# Shaping a minibinder against an archaeal protein

The target is a pyridoxamine 5'-phosphate oxidase N-terminal domain-containing protein from a Euryarchaeota archaeon. Its binding site spans two helical stretches and neighbouring strands and loops.

Target sequence: MGRVKHTTVKRTRERISERRIRTIVLRVLAETKLCSIATVARGNRAHINTAFFAYSPNLELYFLSDPGSLHCRNLLANPSMAMTVFNSNQRWEAPGRGIQLFGVGRQARGHQGGVAEAIYATRFPAFAQWMKGTTPAERRQAAQLRSYALFRFMPRRVKILDEAEFGGAVFIVAAVRRHRISGGQARVELAWEATEWLVPGGSDHRVG

Starting binder, 68 residues: FEEFKGLDSGALIYNLRIYAAIAMVDGDREAAREAIKALKENGVSKEELKEYFEILKDYVEEDYEDLL

The two are predicted to dock like this:
């Protein structure tokens, strides 16, 4: 067995531009259609589930779920939610890429529900087709889909791993700042908060 | 659409489609026009735009066919 090396988290003042952060985040969200969702269950217990998701460039993420499911009931009691998006087929030895998002999730209702459905249908055309019920399979799915609801996840912070862009074990942390604009789509700023990386700890000085 | 600079073609088109969808659901015709124009400039055909409009038909109150 090899030695277990200690690692530490370092933070630095090296700033990463908002545009660079946004480009990486939008790239990861575009590349991957499945996410893992963390919610807080009764007794402060962790709960995890997977979902297909759609998103807007304003970093609002949408998933379709049965409102009676445990993760939806968890969100009703406590809107705190986290999500990870990454390509699960990444090779161990190749540069990794993925993001973690932290914020709140709630059912999309009213006008926002219509927006959520339009965004979800845009990413998943089969959803739109099955809602219309044009084939026998789609009609059965339409009944099930009509019992489901769209939920909106509003991240407040994002943590980015992109080894091709920044090298191994480097994490970019950004705050999500939202600006409401009358007569236009909401704007989001992904404001750099920290650049963190893990370094091997310990006193093993084999090379100078 | 400066905020989409640097995305590959597929990701760029997806983000433009979402921008267009939100604009059309909100009734923001000028934003919809800008997004559709950008989609055309990025190689989206008239036939593809018709498919996009059909997907959105039940969520949009106005007719945007004049933007094709």
């Amino acid at each position: 067995m090899g030695r277990v090396k200690h690692t530490t988290v370092k933070r630095t003042r090296e700033r990463i531009s908002e545009r660079r952060i946004r480009t990486i985040v939008l790239r990861v969200l575009a590349e991957t259609k499945l996410c893992s969702i963390a919610t807080v269950a009764r007794g402060n217990r962790a709960h995890i589930n997977t979902a297909f998701f759609a998103y807007s460039p304003n970093l609002e993420l949408y998933f379709l779920s049965d409102p009676g499911s445990l993760h939806c009931r968890n969100l009703l009691a406590n809107p705190s939610m986290a999500m990870t998006v990454f390509n699960s087929n990444q090779r161990w030895e190749a540069p990794g890429r993925g993001i973690q998002l932290f914020g709140v999730g709630r059912q999309a209702r009213g006008h926002q529900g219509g927006v959520a459905e339009a965004i979800y249908a845009t990413r998943f055309p089969a959803f739109a087709q099955w809602m219309k019920g044009t084939t026998p399979a789609e009609r059965r799915q339409a009944a099930q889909l009509r019992s489901y609801a769209l939920f909106r996840f509003m991240p407040r912070r994002v943590k980015i791993l992109d080894e091709a862009e920044f090298g191994g074990a480097v994490f970019i942390v950004a705050a999500v700042r939202r600006h409401r604009i009358s007569g236009g789509q909401a704007r989001v700023e992904l404001a750099w908060e920290a650049t963190e990386w893990l370094v091997p700890g310990g006193s093993d000085h084999r090379v100078g | 659409f400066e905020e989409f600079k640097g995305l590959d073609s597929g990701a760029l088109i997806y983000n433009l489609r979402i921008y267009a969808a939100i604009a059309m659901v909100d009734g923001d015709r000028e934003a919809a026009r800008e997004a559709i124009k950008a989609l055309k400039e990025n190689g989206v055909s008239k036939e593809e735009l018709k498919e996009y409009f059909e997907i959105l038909k039940d969520y949009v109150e106005e007719d945007y066919e004049d933007l094709l």

All structures and outcomes here come from computation, not measurement. Each trial alters the running best, initially the starting binder, and its swaps carry forward only if it ranks higher.

## Trial 1

What follows from changing lysine 5 to glutamate, tyrosine 14 to aspartate and serine 45 to threonine? The binder's Lys5 makes a backbone hydrogen bond with target Thr23, Tyr14 lies against target Tyr55 and Arg123, and Ser45 has no stable contact.

Predicted affinity is higher, and all three swaps stay. Glu5 retains the bond and adds a salt bridge to target Arg19, while Asp14 only grazes target Ala30. Acidic residues may suit this arginine-rich surface, though no swap is tested alone.

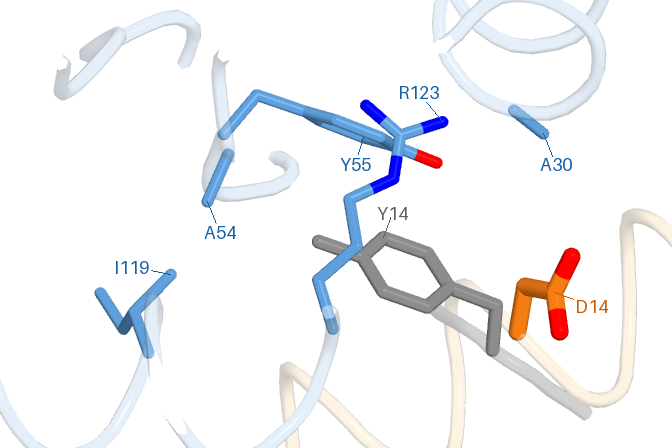
Tyrosine 14 to aspartate near target Ala30, Tyr55 and Arg123, with the old side chain gray, the new orange and the target blue. These views use one predicted model apiece and draw its polar contacts as dashes; the discussion ignores those that don't recur across predictions.

## Trial 2

How does the binder take leucine 7 to methionine and alanine 11 to leucine? Its Leu7 rests on target Thr23, Leu26 and Arg27, while Ala11 brushes target Ala30.

The modelled interface deteriorates sharply. Leu11 reaches target Leu26 and Arg27, but Met7 hardly touches the target, and hydrogen bonds to target Thr23 and Tyr55 disappear. The larger residue at 11 may crowd the binder's opening loop.

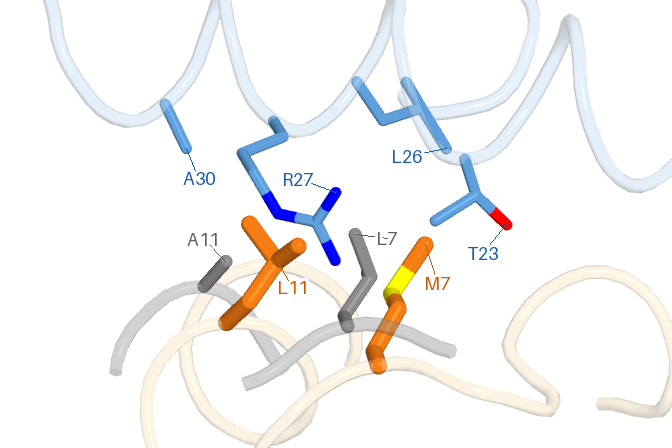
Leucine 7 to methionine and alanine 11 to leucine beside target Thr23, Leu26 and Arg27.

## Trial 3

What about aspartate 14 to serine, arginine 17 to phenylalanine and tyrosine 19 to aspartate? In the binder's first helix, Asp14 skims target Ala30, while Arg17 and Tyr19 pack and hydrogen-bond with target Thr122 and Gln185, respectively.

Predicted binding is much weaker. Ser14 has no lasting contact, Phe17 and Asp19 keep only faint ones, and binder Ile22 leaves Gln185. Phenylalanine's side chain cannot hydrogen-bond and aspartate offers little packing surface, so both may contribute.

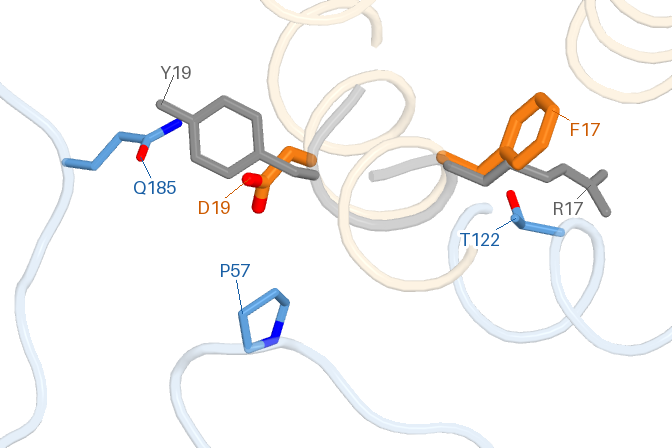
Tyrosine 19 to aspartate and arginine 17 to phenylalanine with target Pro57, Thr122 and Gln185.

## Trial 4

Where do leucine 7 to glutamate, glutamate 54 to methionine and tyrosine 59 to isoleucine lead? Binder Leu7 covers the target's Leu26 patch. In the binder's third helix, Glu54 grazes target Lys132 and Tyr59 lies across target Glu117, Ala118 and Ala121.

The design ranks far lower, with no reliable bound arrangement. Putting charge into one packed patch while shrinking a side chain at another plausibly loosens both.

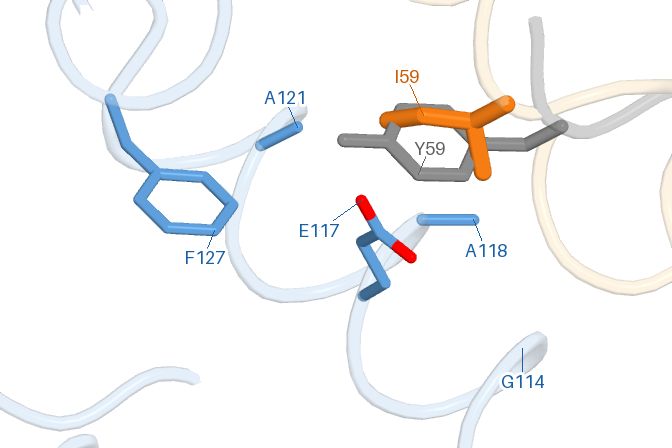
Tyrosine 59 to isoleucine beside target Glu117, Ala118 and Ala121.

## Trial 5

What comes of alanine 11 to asparagine and aspartate 26 to valine? Binder Ala11 just reaches target Ala30, and Asp26 hydrogen-bonds to target His111.

The pair is expected to reduce affinity greatly. Asn11 settles on Ala30, but Val26 cannot replace the hydrogen bond, and binder Ile18 loses target Ile119. Those losses may outweigh the small packing gains.

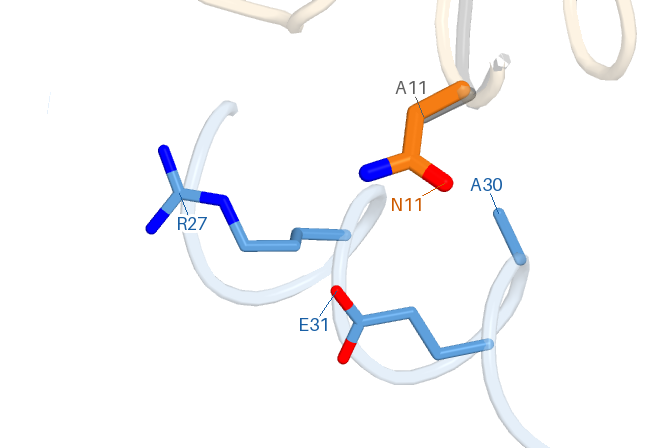
Alanine 11 to asparagine near target Arg27, Ala30 and Glu31.

## Trial 6

How do asparagine 15 to alanine and tyrosine 19 to aspartate fare? Binder Asn15 packs and hydrogen-bonds with target Tyr55, as Tyr19 does with target Gln185.

Predicted affinity is much lower. Both replacements merely brush target Pro57, and binder Ile22 again parts from Gln185. The shorter side chains probably leave this region poorly supported.

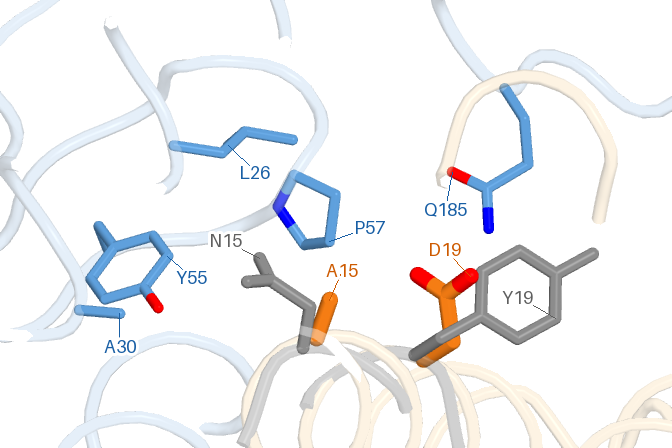
Asparagine 15 to alanine and tyrosine 19 to aspartate with target Tyr55, Pro57 and Gln185.

## Trial 7

What happens with glutamate 2 to phenylalanine, phenylalanine 4 to valine and tyrosine 59 to tryptophan? Binder Glu2 pairs with target Arg19, Phe4 contacts target Leu26 and Pro57, and Tyr59 covers the target's Ala118 region.

The variant ranks far lower. Trp59 spreads to target Gly114, Phe127 and Ala128 and hydrogen-bonds to Glu117. However, Phe2 has no stable partner, Val4 misses Pro57, and contacts with target Gln185 weaken. A broader patch at one end apparently fails to offset losses elsewhere.

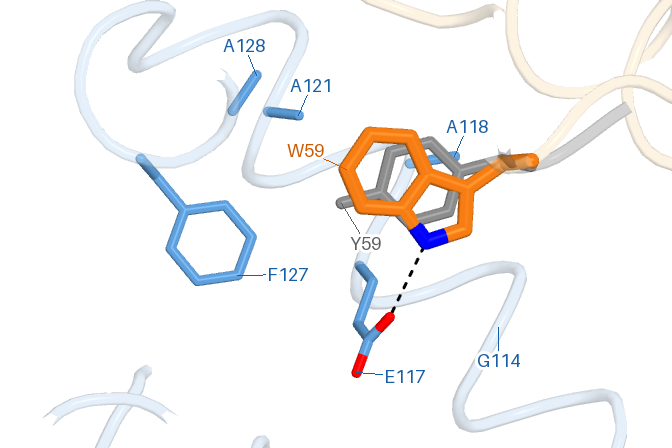
Tyrosine 59 to tryptophan among target Gly114, Glu117, Ala118, Phe127 and Ala128.

## Trial 8

What is the effect of asparagine 15 to aspartate, tyrosine 19 to alanine, alanine 20 to leucine and isoleucine 22 to glutamate? Binder Asn15 bonds to target Tyr55, Tyr19 and Ile22 meet target Gln185, and Ile22 also touches target Ile119. Ala20 has no stable contact.

Predicted binding is far weaker, and the binder's placement is uncertain. Removing an aromatic ring and adding two charges likely disrupts this helix's packing face.

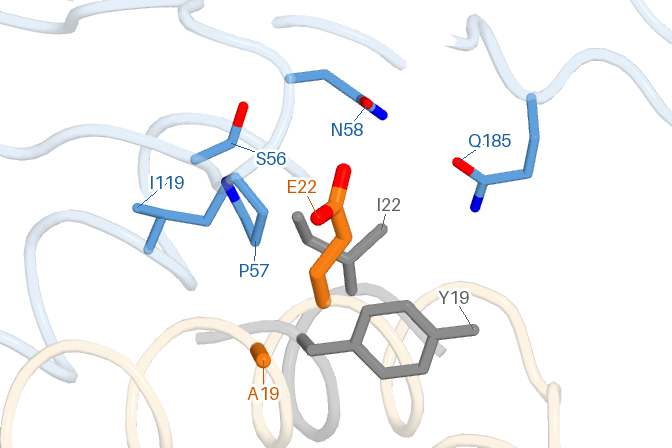
Isoleucine 22 to glutamate and tyrosine 19 to alanine near target Pro57, Ile119 and Gln185.

## Trial 9

How does the design respond to glutamate 3 to glutamine, aspartate 8 to proline, alanine 20 to leucine and glutamate 34 to alanine? Of these binder residues, only Glu3 steadily touches the target, at Arg22.

The modelled interface improves, and all four swaps carry forward. Gln3 keeps Arg22 and adds target Arg187, while Pro8 rests against target Arg27 and may stiffen the loop. Leu20 and Ala34 make no lasting contact. The credit cannot be divided among them.

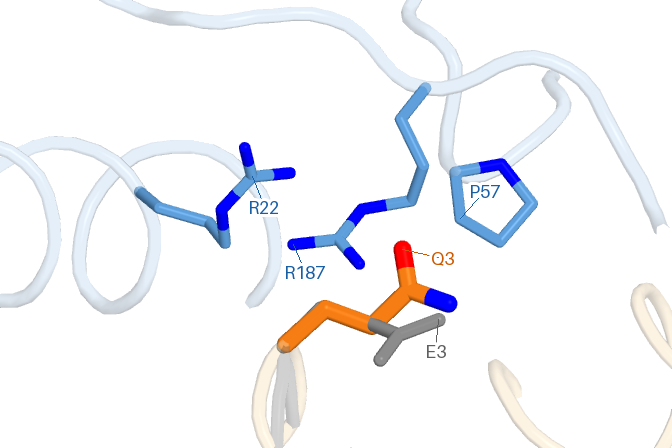
Glutamate 3 to glutamine with target Arg22, Pro57 and Arg187.

## Trial 10

What do leucine 7 to lysine, isoleucine 18 to valine and isoleucine 55 to valine bring? Binder Leu7 sits by target Arg27, Ile18 nestles among target Tyr55, Ser56, Pro57 and Ile119, and Ile55 meets target Ala121 and Pro125.

Predicted affinity is far lower, and no dependable complex emerges. Lysine may be repelled by Arg27, while each valine removes a carbon from a packed site.

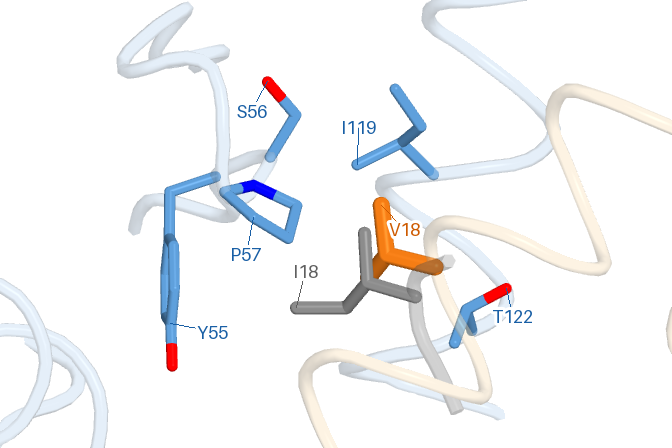
Isoleucine 18 to valine among target Tyr55, Ser56, Pro57 and Ile119.

## Trial 11

What results from tyrosine 52 to leucine and tyrosine 64 to phenylalanine? Neither binder residue, one in the third helix and one in a loop, has a steady target contact.

Predicted binding is stronger, so both swaps join the running best. Leu52 now packs against target Thr122, perhaps fitting where the ring does not. Phe64 stays off the interface, though it could act through the binder's fold.

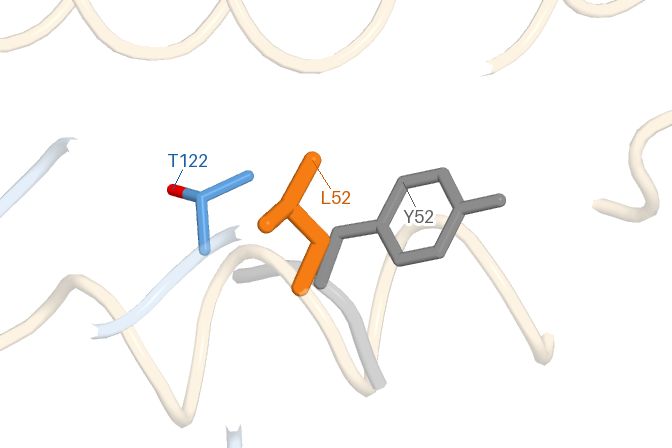
Tyrosine 52 to leucine beside target Thr122.

## Trial 12

Where does the design stand after alanine 11 to valine, aspartate 14 to tyrosine and valine 25 to alanine? All three binder residues touch lightly: Ala11 at target Arg27 and Ala30, Asp14 at Ala30, and Val25 at target Val115 and Ala118.

It ranks much lower. Tyr14 regains target Tyr55 and Arg123, Val11 presses on Arg27 and Ala30, and Ala25 meets Val115. Yet binder Leu7 loses Arg27 and Ile18 loses Tyr55, suggesting that the bulkier newcomers displace their neighbours.

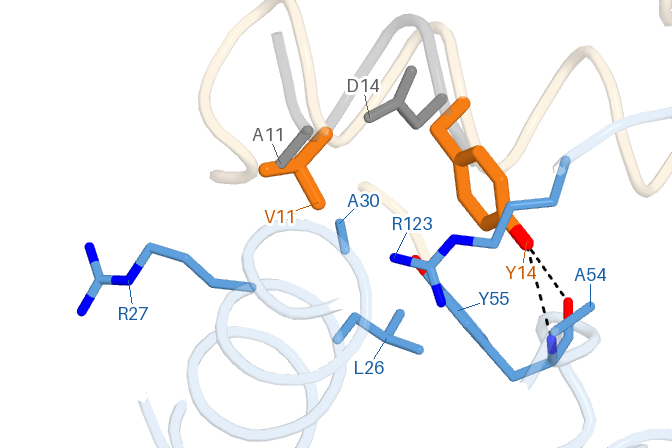
Alanine 11 to valine and aspartate 14 to tyrosine near target Arg27, Ala30, Tyr55 and Arg123.

## Trial 13

What follows leucine 7 to methionine, proline 8 to glutamine and isoleucine 55 to methionine? Binder Leu7 spans target Thr23, Leu26 and Arg27, Pro8 shares Arg27, and Ile55 contacts target Ala121 and Pro125.

These swaps are expected to reduce affinity substantially. Met55 adds target Ala128 and binder Gln3 gains hydrogen bonds, but Gln8 disengages. As in trial 2, Met7 misses Thr23 and binder Glu5 loses its bond there, hinting that leucine's shape helps seat the loop.

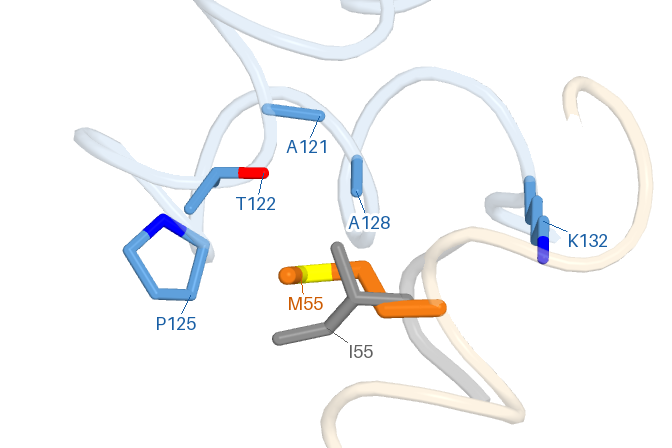
Isoleucine 55 to methionine near target Ala121, Pro125 and Ala128.

## Trial 14

How do alanine 21 to valine, valine 25 to isoleucine, aspartate 28 to isoleucine and isoleucine 55 to phenylalanine play out? Binder Ala21 sits on target Thr122, Val25 and Asp28 graze target Val115 and Gly184, respectively, and Ile55 meets target Ala121 and Pro125.

The modelled interface deteriorates markedly. Ile25 and Ile28 pack more closely, Val21 shifts to target Ala118, and Phe55 trades Pro125 for target Thr122 and Ala128. Binder Arg17 and Leu52 both lose Thr122, possibly through crowding.

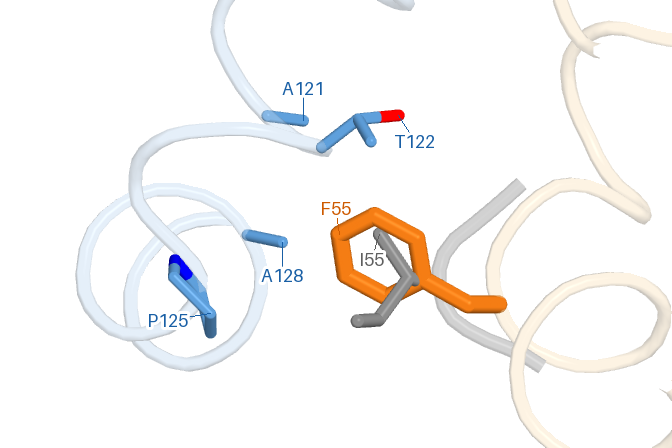
Isoleucine 55 to phenylalanine among target Ala121, Thr122, Pro125 and Ala128.

## Trial 15

What about leucine 7 to threonine, arginine 17 to methionine and leucine 56 to glutamate? Binder Leu7 covers the target's Leu26 patch, Arg17 hydrogen-bonds to the backbone of target Thr122, and Leu56 rests on target Ala118.

Predicted binding is much weaker, with no trustworthy docking position. Making two leucine contacts polar while removing arginine's hydrogen-bond donors probably undermines several sites together.

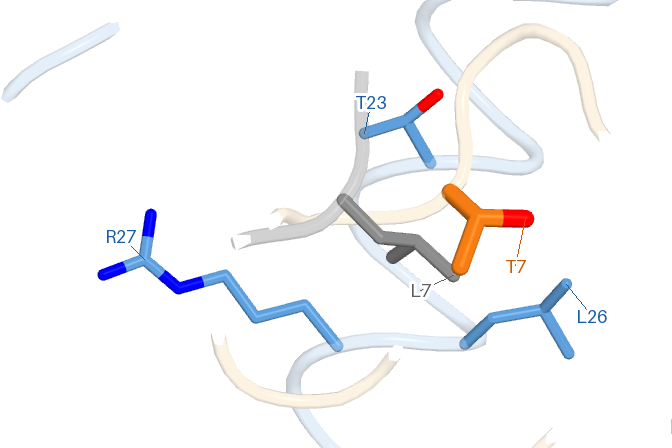
Leucine 7 to threonine, overlaid on the earlier design's pose, beside target Thr23, Leu26 and Arg27.

## What this target wants

The best design combines the swaps of trials 1, 9 and 11. It ranks far higher than the start, with a confidently predicted interface.

Final binder: FEQFEGLPSGALIDNLRIYLAIAMVDGDREAARAAIKALKENGVTKEELKELFEILKDYVEEDFEDLL

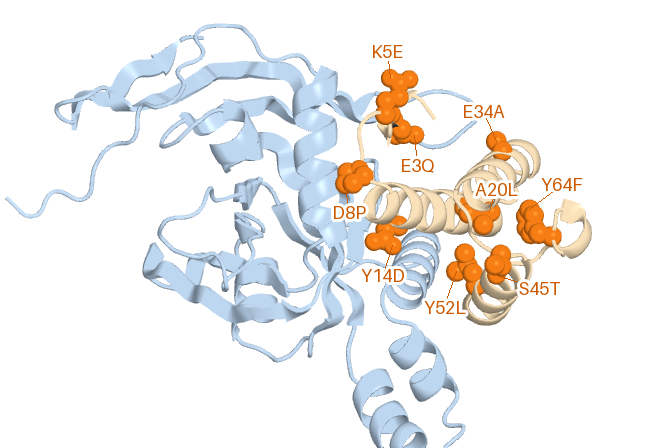
The final complex, target pale blue and binder pale orange, with side chains that differ from the start as orange spheres.

Because swaps come in groups, preferences at single positions remain inferences. In the binder's opening loop, the predictions favor glutamate at 5 facing target Arg19, nonpolar Phe4 and Leu7 on target Leu26, and Gln3 and Pro8 against the target's arginines.

In the first helix, they favor hydrogen bonding from Asn15, Arg17 and Tyr19 to target Tyr55, Thr122 and Gln185, respectively, with hydrophobic Ile18 and Ile22 on target Ile119. In the third, they favor aliphatic Leu52, Ile55 and Leu56, plus aromatic Tyr59, along the target surface from Glu117 to Pro125.

The predictions argue against replacing binder Leu7 or Tyr19, enlarging Ala11, putting charge into nonpolar contacts, and adding bulk around target Thr122. They favor new contacts that leave the existing packing in place.